The starting design is a 63-residue minibinder, modelled with two helices and a leading loop lying against its target, chorismate mutase.

Starting binder: QSDSDDANFTEEDVREMEEYIARMRAEIEANPGDDGEEERREMLNAAEDLLEMMRAQVRAQQQ

Target: MPDDIGVISMVTKAVRGAIKVEDNRAMLIQEASIRLMKELITRNSIAEMDVVSIIFSITKDLTRLNPATSLRSIGFHEIPLFCVQEAFIEGQHSRIIRVLLTFNADEEKTPQPVYLNGAEILRPDLTA

Predicted structure:
Amino acid sequence: MPDDIGVISMVTKAVRGAIKVEDNRAMLIQEASIRLMKELITRNSIAEMDVVSIIFSITKDLTRLNPATSLRSIGFHEIPLFCVQEAFIEGQHSRIIRVLLTFNADEEKTPQPVYLNGAEILRPDLTA
Amino acid sequence: QSDSDDANFTEEDVREMEEYIARMRAEIEANPGDDGEEERREMLNAAEDLLEMMRAQVRAQQQ
Repeated sequence: MPDDIGVISMVTKAVRGAIKVEDNRAMLIQEASIRLMKELITRNSIAEMDVVSIIFSITKDLTRLNPATSLRSIGFHEIPLFCVQEAFIEGQHSRIIRVLLTFNADEEKTPQPVYLNGAEILRPDLTA
Repeated sequence: QSDSDDANFTEEDVREMEEYIARMRAEIEANPGDDGEEERREMLNAAEDLLEMMRAQVRAQQQ
């Protein structure tokens, strides 16, 4: 696929994101999941056809909806979706949805992570 | 009963979603044509789809 003269090579890249959910309610988990995914897609200019897989994690205090369920109304029906419980670390932040989005992109693309609605505290280095 | 492998919705979930949808519709009506209208309508559509899933699951649980 690579050529000698300026031709863009497609490779597999990954990008992370997170969002804090206001409360453990299904509609709020849905809203947060959709906002996070749409911002990741927009910020990184990702076409749905280029998405390889989407892995969510949720903290144990989010129990009313699987984030993967919330994506069904906006597409992603044919893309592998998976959700795990976030590893528990004493003192961890509450009500966090995290995502790892794997996608095919130009080799030179720099993935742009997204941290929303209070999740910015997980990566203060990115906002400084 | 075989539905979503990640759903266990209750009647309370249904009522909360109905109220949430009503507020979303009211917000859209109050702000016609503003910059956020497309996103709010998309979120409303997603909420309506989830409500239908919730209702179907709760109906399947009833005896």

The binder's first helix covers target Met27 and pairs charges with target Arg25 and Arg64. Its second helix runs past target Gln30, Ile34 and Lys38, while the loop reaches target Leu65 and Asn66. All structures and binding outcomes here are computed, with nothing measured in the lab.

Q: Would the M17F, M54I variant be preferred over the running best, our starting design?

A: No, neither is predicted to bind better. In the first helix, binder Met17 rests on target Met27, and phenylalanine adds target Ala26. In the second, binder Met54 grazes Ala26, while isoleucine makes no lasting contact. The pair is dropped.

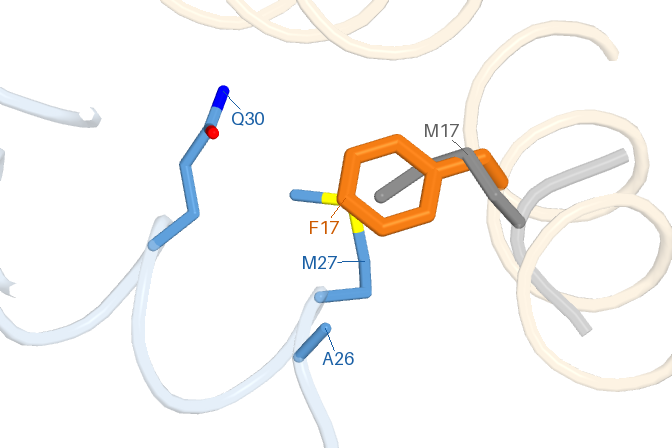
M17F near target Ala26, Met27 and Gln30, with the old side chain gray, the new one orange and the target's residues blue. Dashes in these pictures mark polar contacts in a single prediction; the text follows the consensus of the predictions, so the two can differ.

Q: Would swapping in D49T improve our design?

A: No, the model calls it a lateral move. Aspartate and threonine at this second-helix position both lie against target Ser73, so the negative charge seems dispensable.

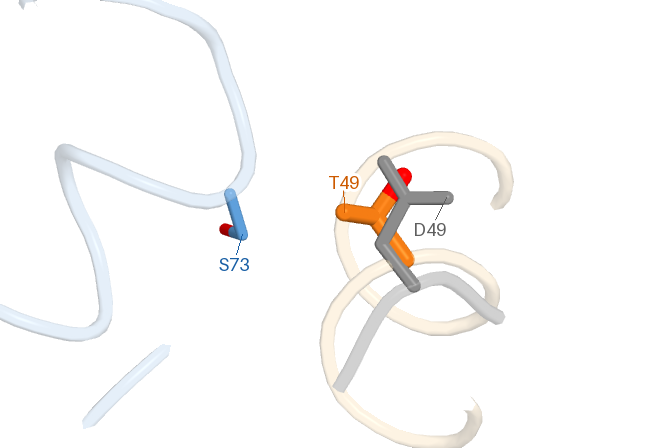
D49T beside target Ser73.

Q: Does L50F improve, impair or maintain binding?

A: It is predicted to impair it. Binder Leu50 sits against target Gln30 and Leu65. Phenylalanine also reaches target Ser70 and Ser73, but binder Ala46 loses its backbone hydrogen bond to Gln30. The larger ring may nudge the second helix out of place.

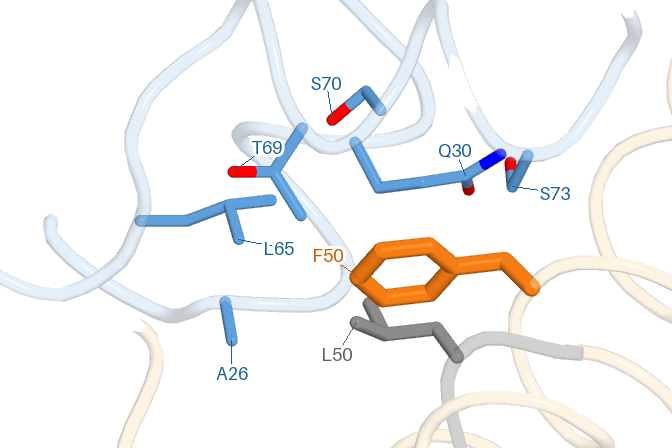
L50F among target Ala26, Gln30, Leu65, Thr69, Ser70 and Ser73.

Q: Up, down or flat: how does A46M affect binding?

A: Down, in the prediction. Methionine keeps binder Ala46's backbone hydrogen bond to target Gln30 and adds packing on target Ile34 and Ile74. Those contacts don't explain the decline, though a long side chain may crowd a spot so close to the target.

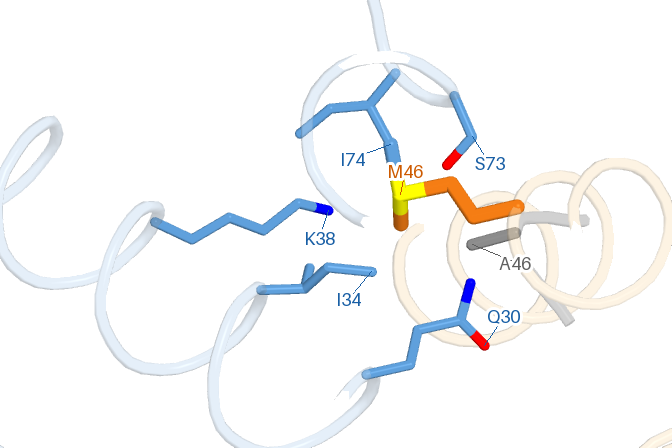
A46M with target Gln30, Ile34, Lys38, Ser73 and Ile74.

Q: Would the Y20L, A47L variant engage the target better than the running best?

A: No, it is predicted to bind far worse. Binder Tyr20, in the first helix, lies on target Met27 and hydrogen-bonds to target Glu31, while binder Ala47 just brushes target Gln30. The variant cannot be placed reliably, and this trial alone cannot apportion the blame.

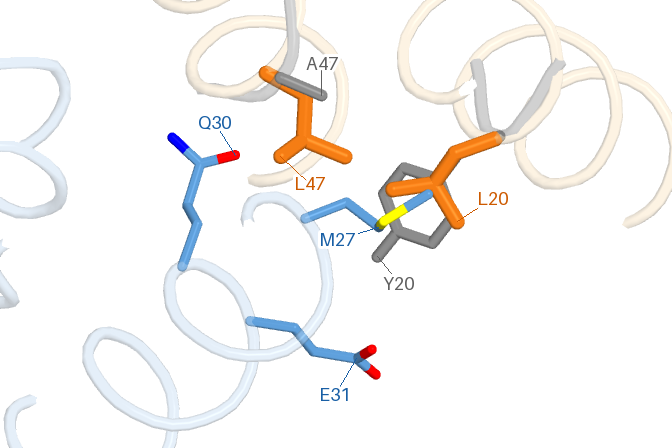
Y20L and A47L laid onto the earlier design's pose, near target Met27, Gln30 and Glu31.

Q: Would Y20L alone be an improvement?

A: No, it is a large predicted setback. Again the model finds no trustworthy placement, so this replacement suffices to do the damage. Leucine has neither tyrosine's broad ring to cover target Met27 nor its hydroxyl to bond with target Glu31, and either loss could matter.

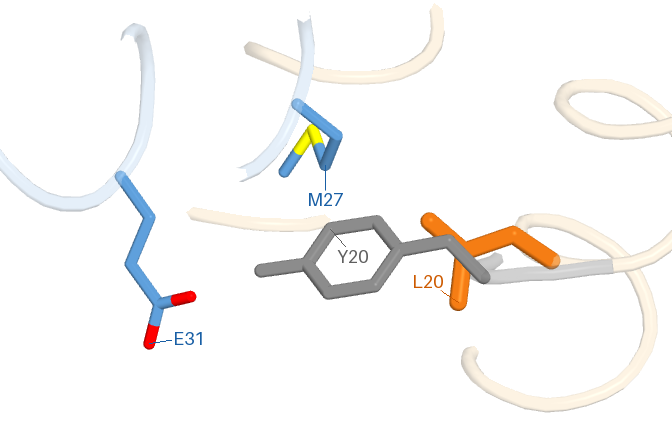
Y20L near target Met27 and Glu31.

Q: What should we expect of E16Q with Y20W: improved, impaired or maintained binding?

A: Predicted binding is maintained. Glutamine gives up binder Glu16's salt bridge to target Arg25, and tryptophan gives up binder Tyr20's hydrogen bond to target Glu31, yet both stay on target Met27. Set beside the leucine result, this suggests that a large ring matters more than the hydroxyl. With no gain, the running best stands.

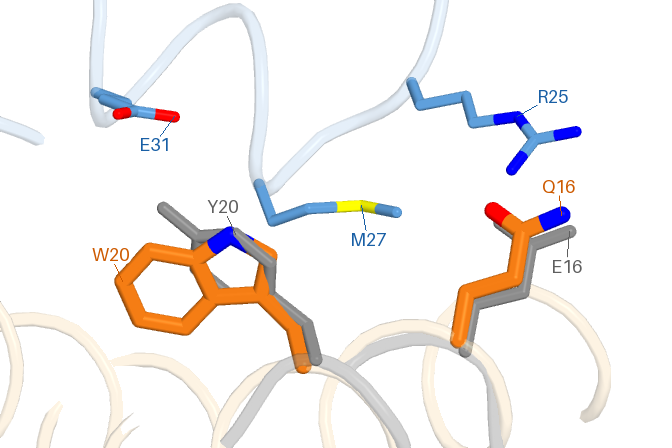
E16Q and Y20W with target Arg25, Met27 and Glu31.

Q: Does R23I send binding up, down or nowhere?

A: The prediction is flat. Neither arginine nor isoleucine at this first-helix position holds a steady contact with the target. Binder Asn8 picks up a backbone hydrogen bond to target Arg64, to no evident benefit.

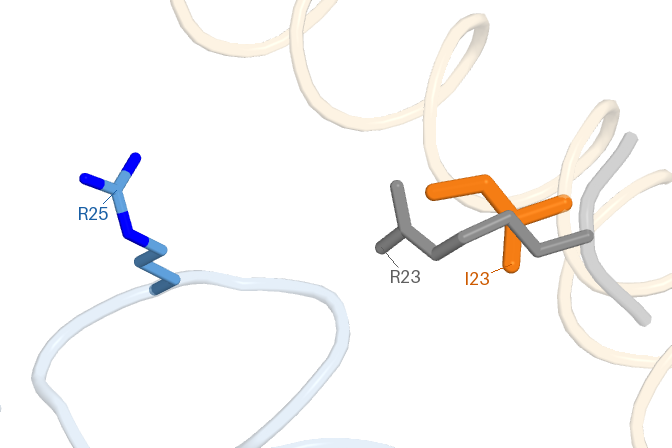
R23I near target Arg25.

Q: Should we prefer the D5N, N8A variant to the running best?

A: No, the two are expected to bind about equally. In the binder's loop, position 5 trades a glancing touch on target Arg72 for one on Asn66, and position 8 skims target Arg64 either way. Binder Phe9 shifts from target Leu65 to Ala26, and the second helix gains some contact, without net effect.

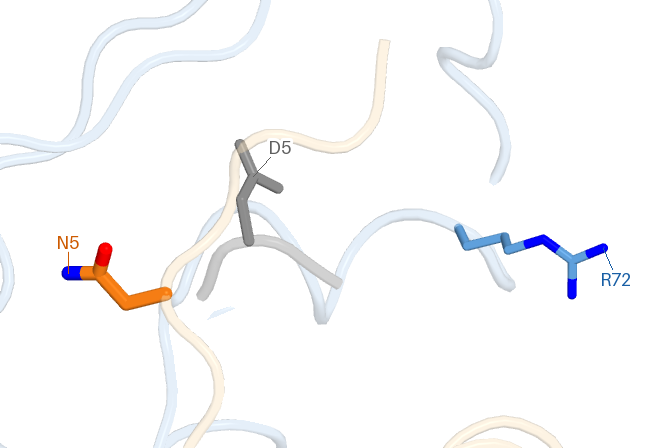
D5N near target Arg72.

Q: Would exchanging the running best for the S4L, D5K variant help?

A: Yes, it is a predicted improvement. Binder Ser4 only grazes target Thr69 and Arg72, whereas leucine settles against Asn66, Ala68 and Thr69. Lysine at position 5 merely brushes target Asn66, as aspartate did Arg72. Binder Asp6 now packs on target Leu65 and Thr69 and bonds to the Asn66 backbone, though binder Phe9 leaves Leu65.

Leucine's nonpolar bulk plausibly anchors the loop, but removing a negative charge near target arginines could also help, and neither replacement is tested alone. Both are carried into the new running best.

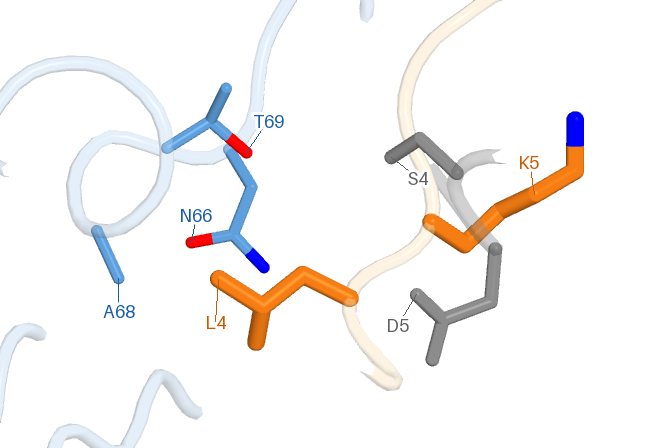
S4L and D5K with target Asn66, Ala68 and Thr69, the old binder laid onto the new pose.

Q: Is E42F likely to improve, impair or maintain binding?

A: The model expects it to impair binding. Binder Glu42, in the second helix, lies against target Lys38 and Ile74 and forms a salt bridge with the lysine. Phenylalanine adds target Ile34 but cannot pair charges, which may be the cost. The distant binder loop also loosens, losing Asp6's packing and Ala7's backbone hydrogen bond to target Arg64.

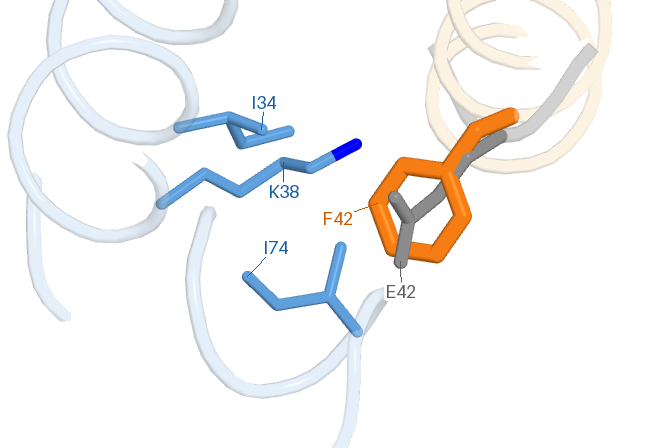
E42F with target Ile34, Lys38 and Ile74.

Q: Up, down or flat for D3L?

A: Computed binding goes down. Neither residue at this loop position keeps hold of the target, but its neighbours suffer: binder Leu4 leaves target Ala68, Asp6 leaves Thr69, and Ala7 loses its backbone bond to Arg64. A greasy side chain with no partner may unsettle the loop.

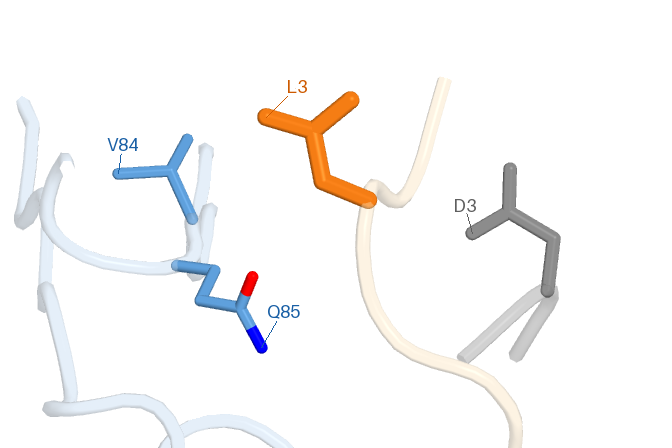
D3L with target Val84 and Gln85, the old binder laid onto the new pose.

Q: Would the D13E, M43I variant be preferred over the running best?

A: No, the prediction favors neither. Glutamate preserves binder Asp13's salt bridge to target Arg64, and isoleucine preserves binder Met43's packing on target Glu31 and Ile34. Each keeps the original chemistry, which probably explains the tolerance, although some loop packing slips.

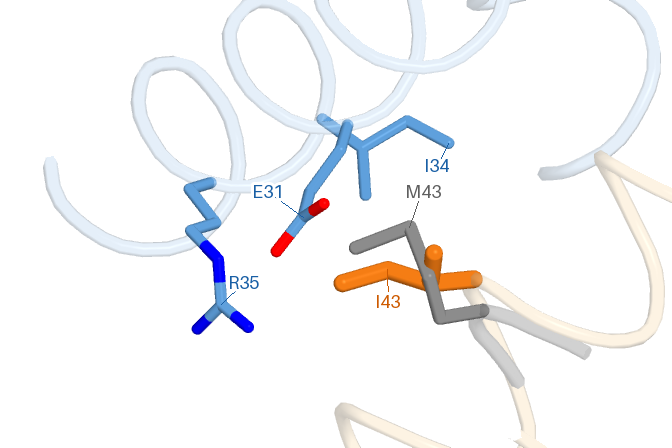
M43I with target Glu31, Ile34 and Arg35.

Q: Would swapping in N8E move us forward?

A: No, it is a sideways step in the model. Like binder Asn8, glutamate scarcely meets target Arg64, and no salt bridge forms. An opposite charge in the vicinity is apparently not enough.

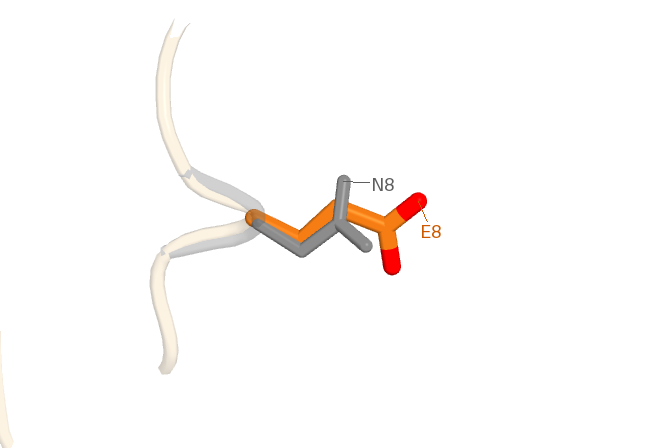
N8E, with no target residue close enough to be drawn.

Q: Does Y20R improve, impair or maintain binding?

A: Predicted binding is impaired. Arginine stays on target Met27 and turns binder Tyr20's hydrogen bond with target Glu31 into a salt bridge. However, binder Ala7 and Ala47 lose their backbone bonds to target Arg64 and Gln30. Taken with leucine and tryptophan, this suggests that charge pairing cannot fully replace an aromatic ring here.

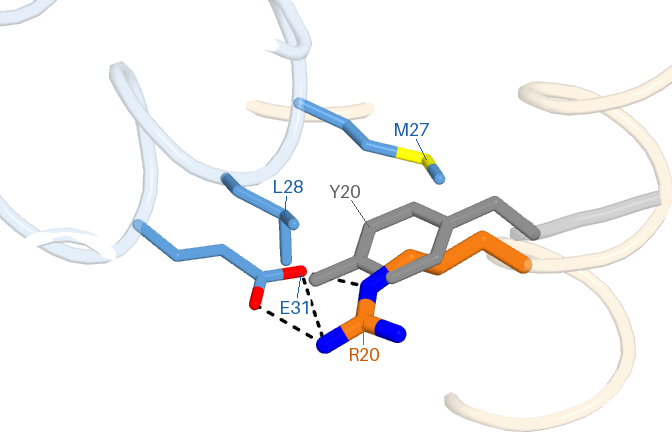
Y20R with target Met27, Leu28 and Glu31.

Q: Which way does A47N move binding: up, down or flat?

A: Up, by the model's estimate. Binder Ala47, in the second helix, offers only a backbone hydrogen bond to target Gln30. Asparagine bonds to both Gln30 and Glu31, and its short amide, able to donate and accept hydrogen bonds, seems well matched to this polar patch. Binder Glu16 gains packing on target Met27, while binder Glu42 leaves target Ile74 and binder Arg23 comes close to the like-charged target Arg25. The replacement is kept.

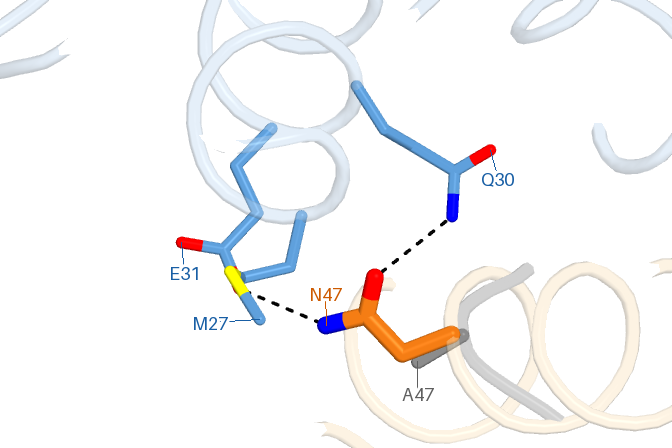
A47N with target Met27, Gln30 and Glu31.

The best design overall carries S4L, D5K and A47N. It has a confidently modelled interface and is predicted to bind far better than the start.

Final binder: QSDLKDANFTEEDVREMEEYIARMRAEIEANPGDDGEEERREMLNANEDLLEMMRAQVRAQQQ

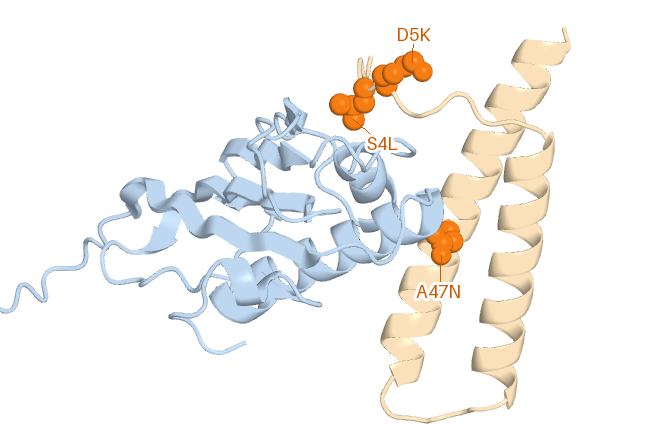
The whole final complex, with the target pale blue, the binder pale orange and side chains that differ from the start as orange spheres.

What does this target want from a binder? The predictions favor a large aromatic at binder position 20 over target Met27, flanked by positions 16 and 17, and a short polar amide at 47 facing target Gln30 and Glu31. Along the second helix, they favor a small residue at 46, leucine at 50 and a nonpolar side chain at 43 against target Ile34. Acidic residues suit position 42, opposite target Lys38, and position 13, opposite target Arg64. In the loop, they favor Leu4 together with Lys5, with Asp6 and Ala7 holding the target stretch from Arg64 to Thr69.

The predictions argue against leucine or arginine at 20, extra bulk at 46 or 50, phenylalanine in place of the charge at 42, and leucine at 3. Positions 8, 23 and 49 tolerate the replacements tried. Added contact alone is a poor guide, since several larger side chains touch more of the target yet lower predicted binding.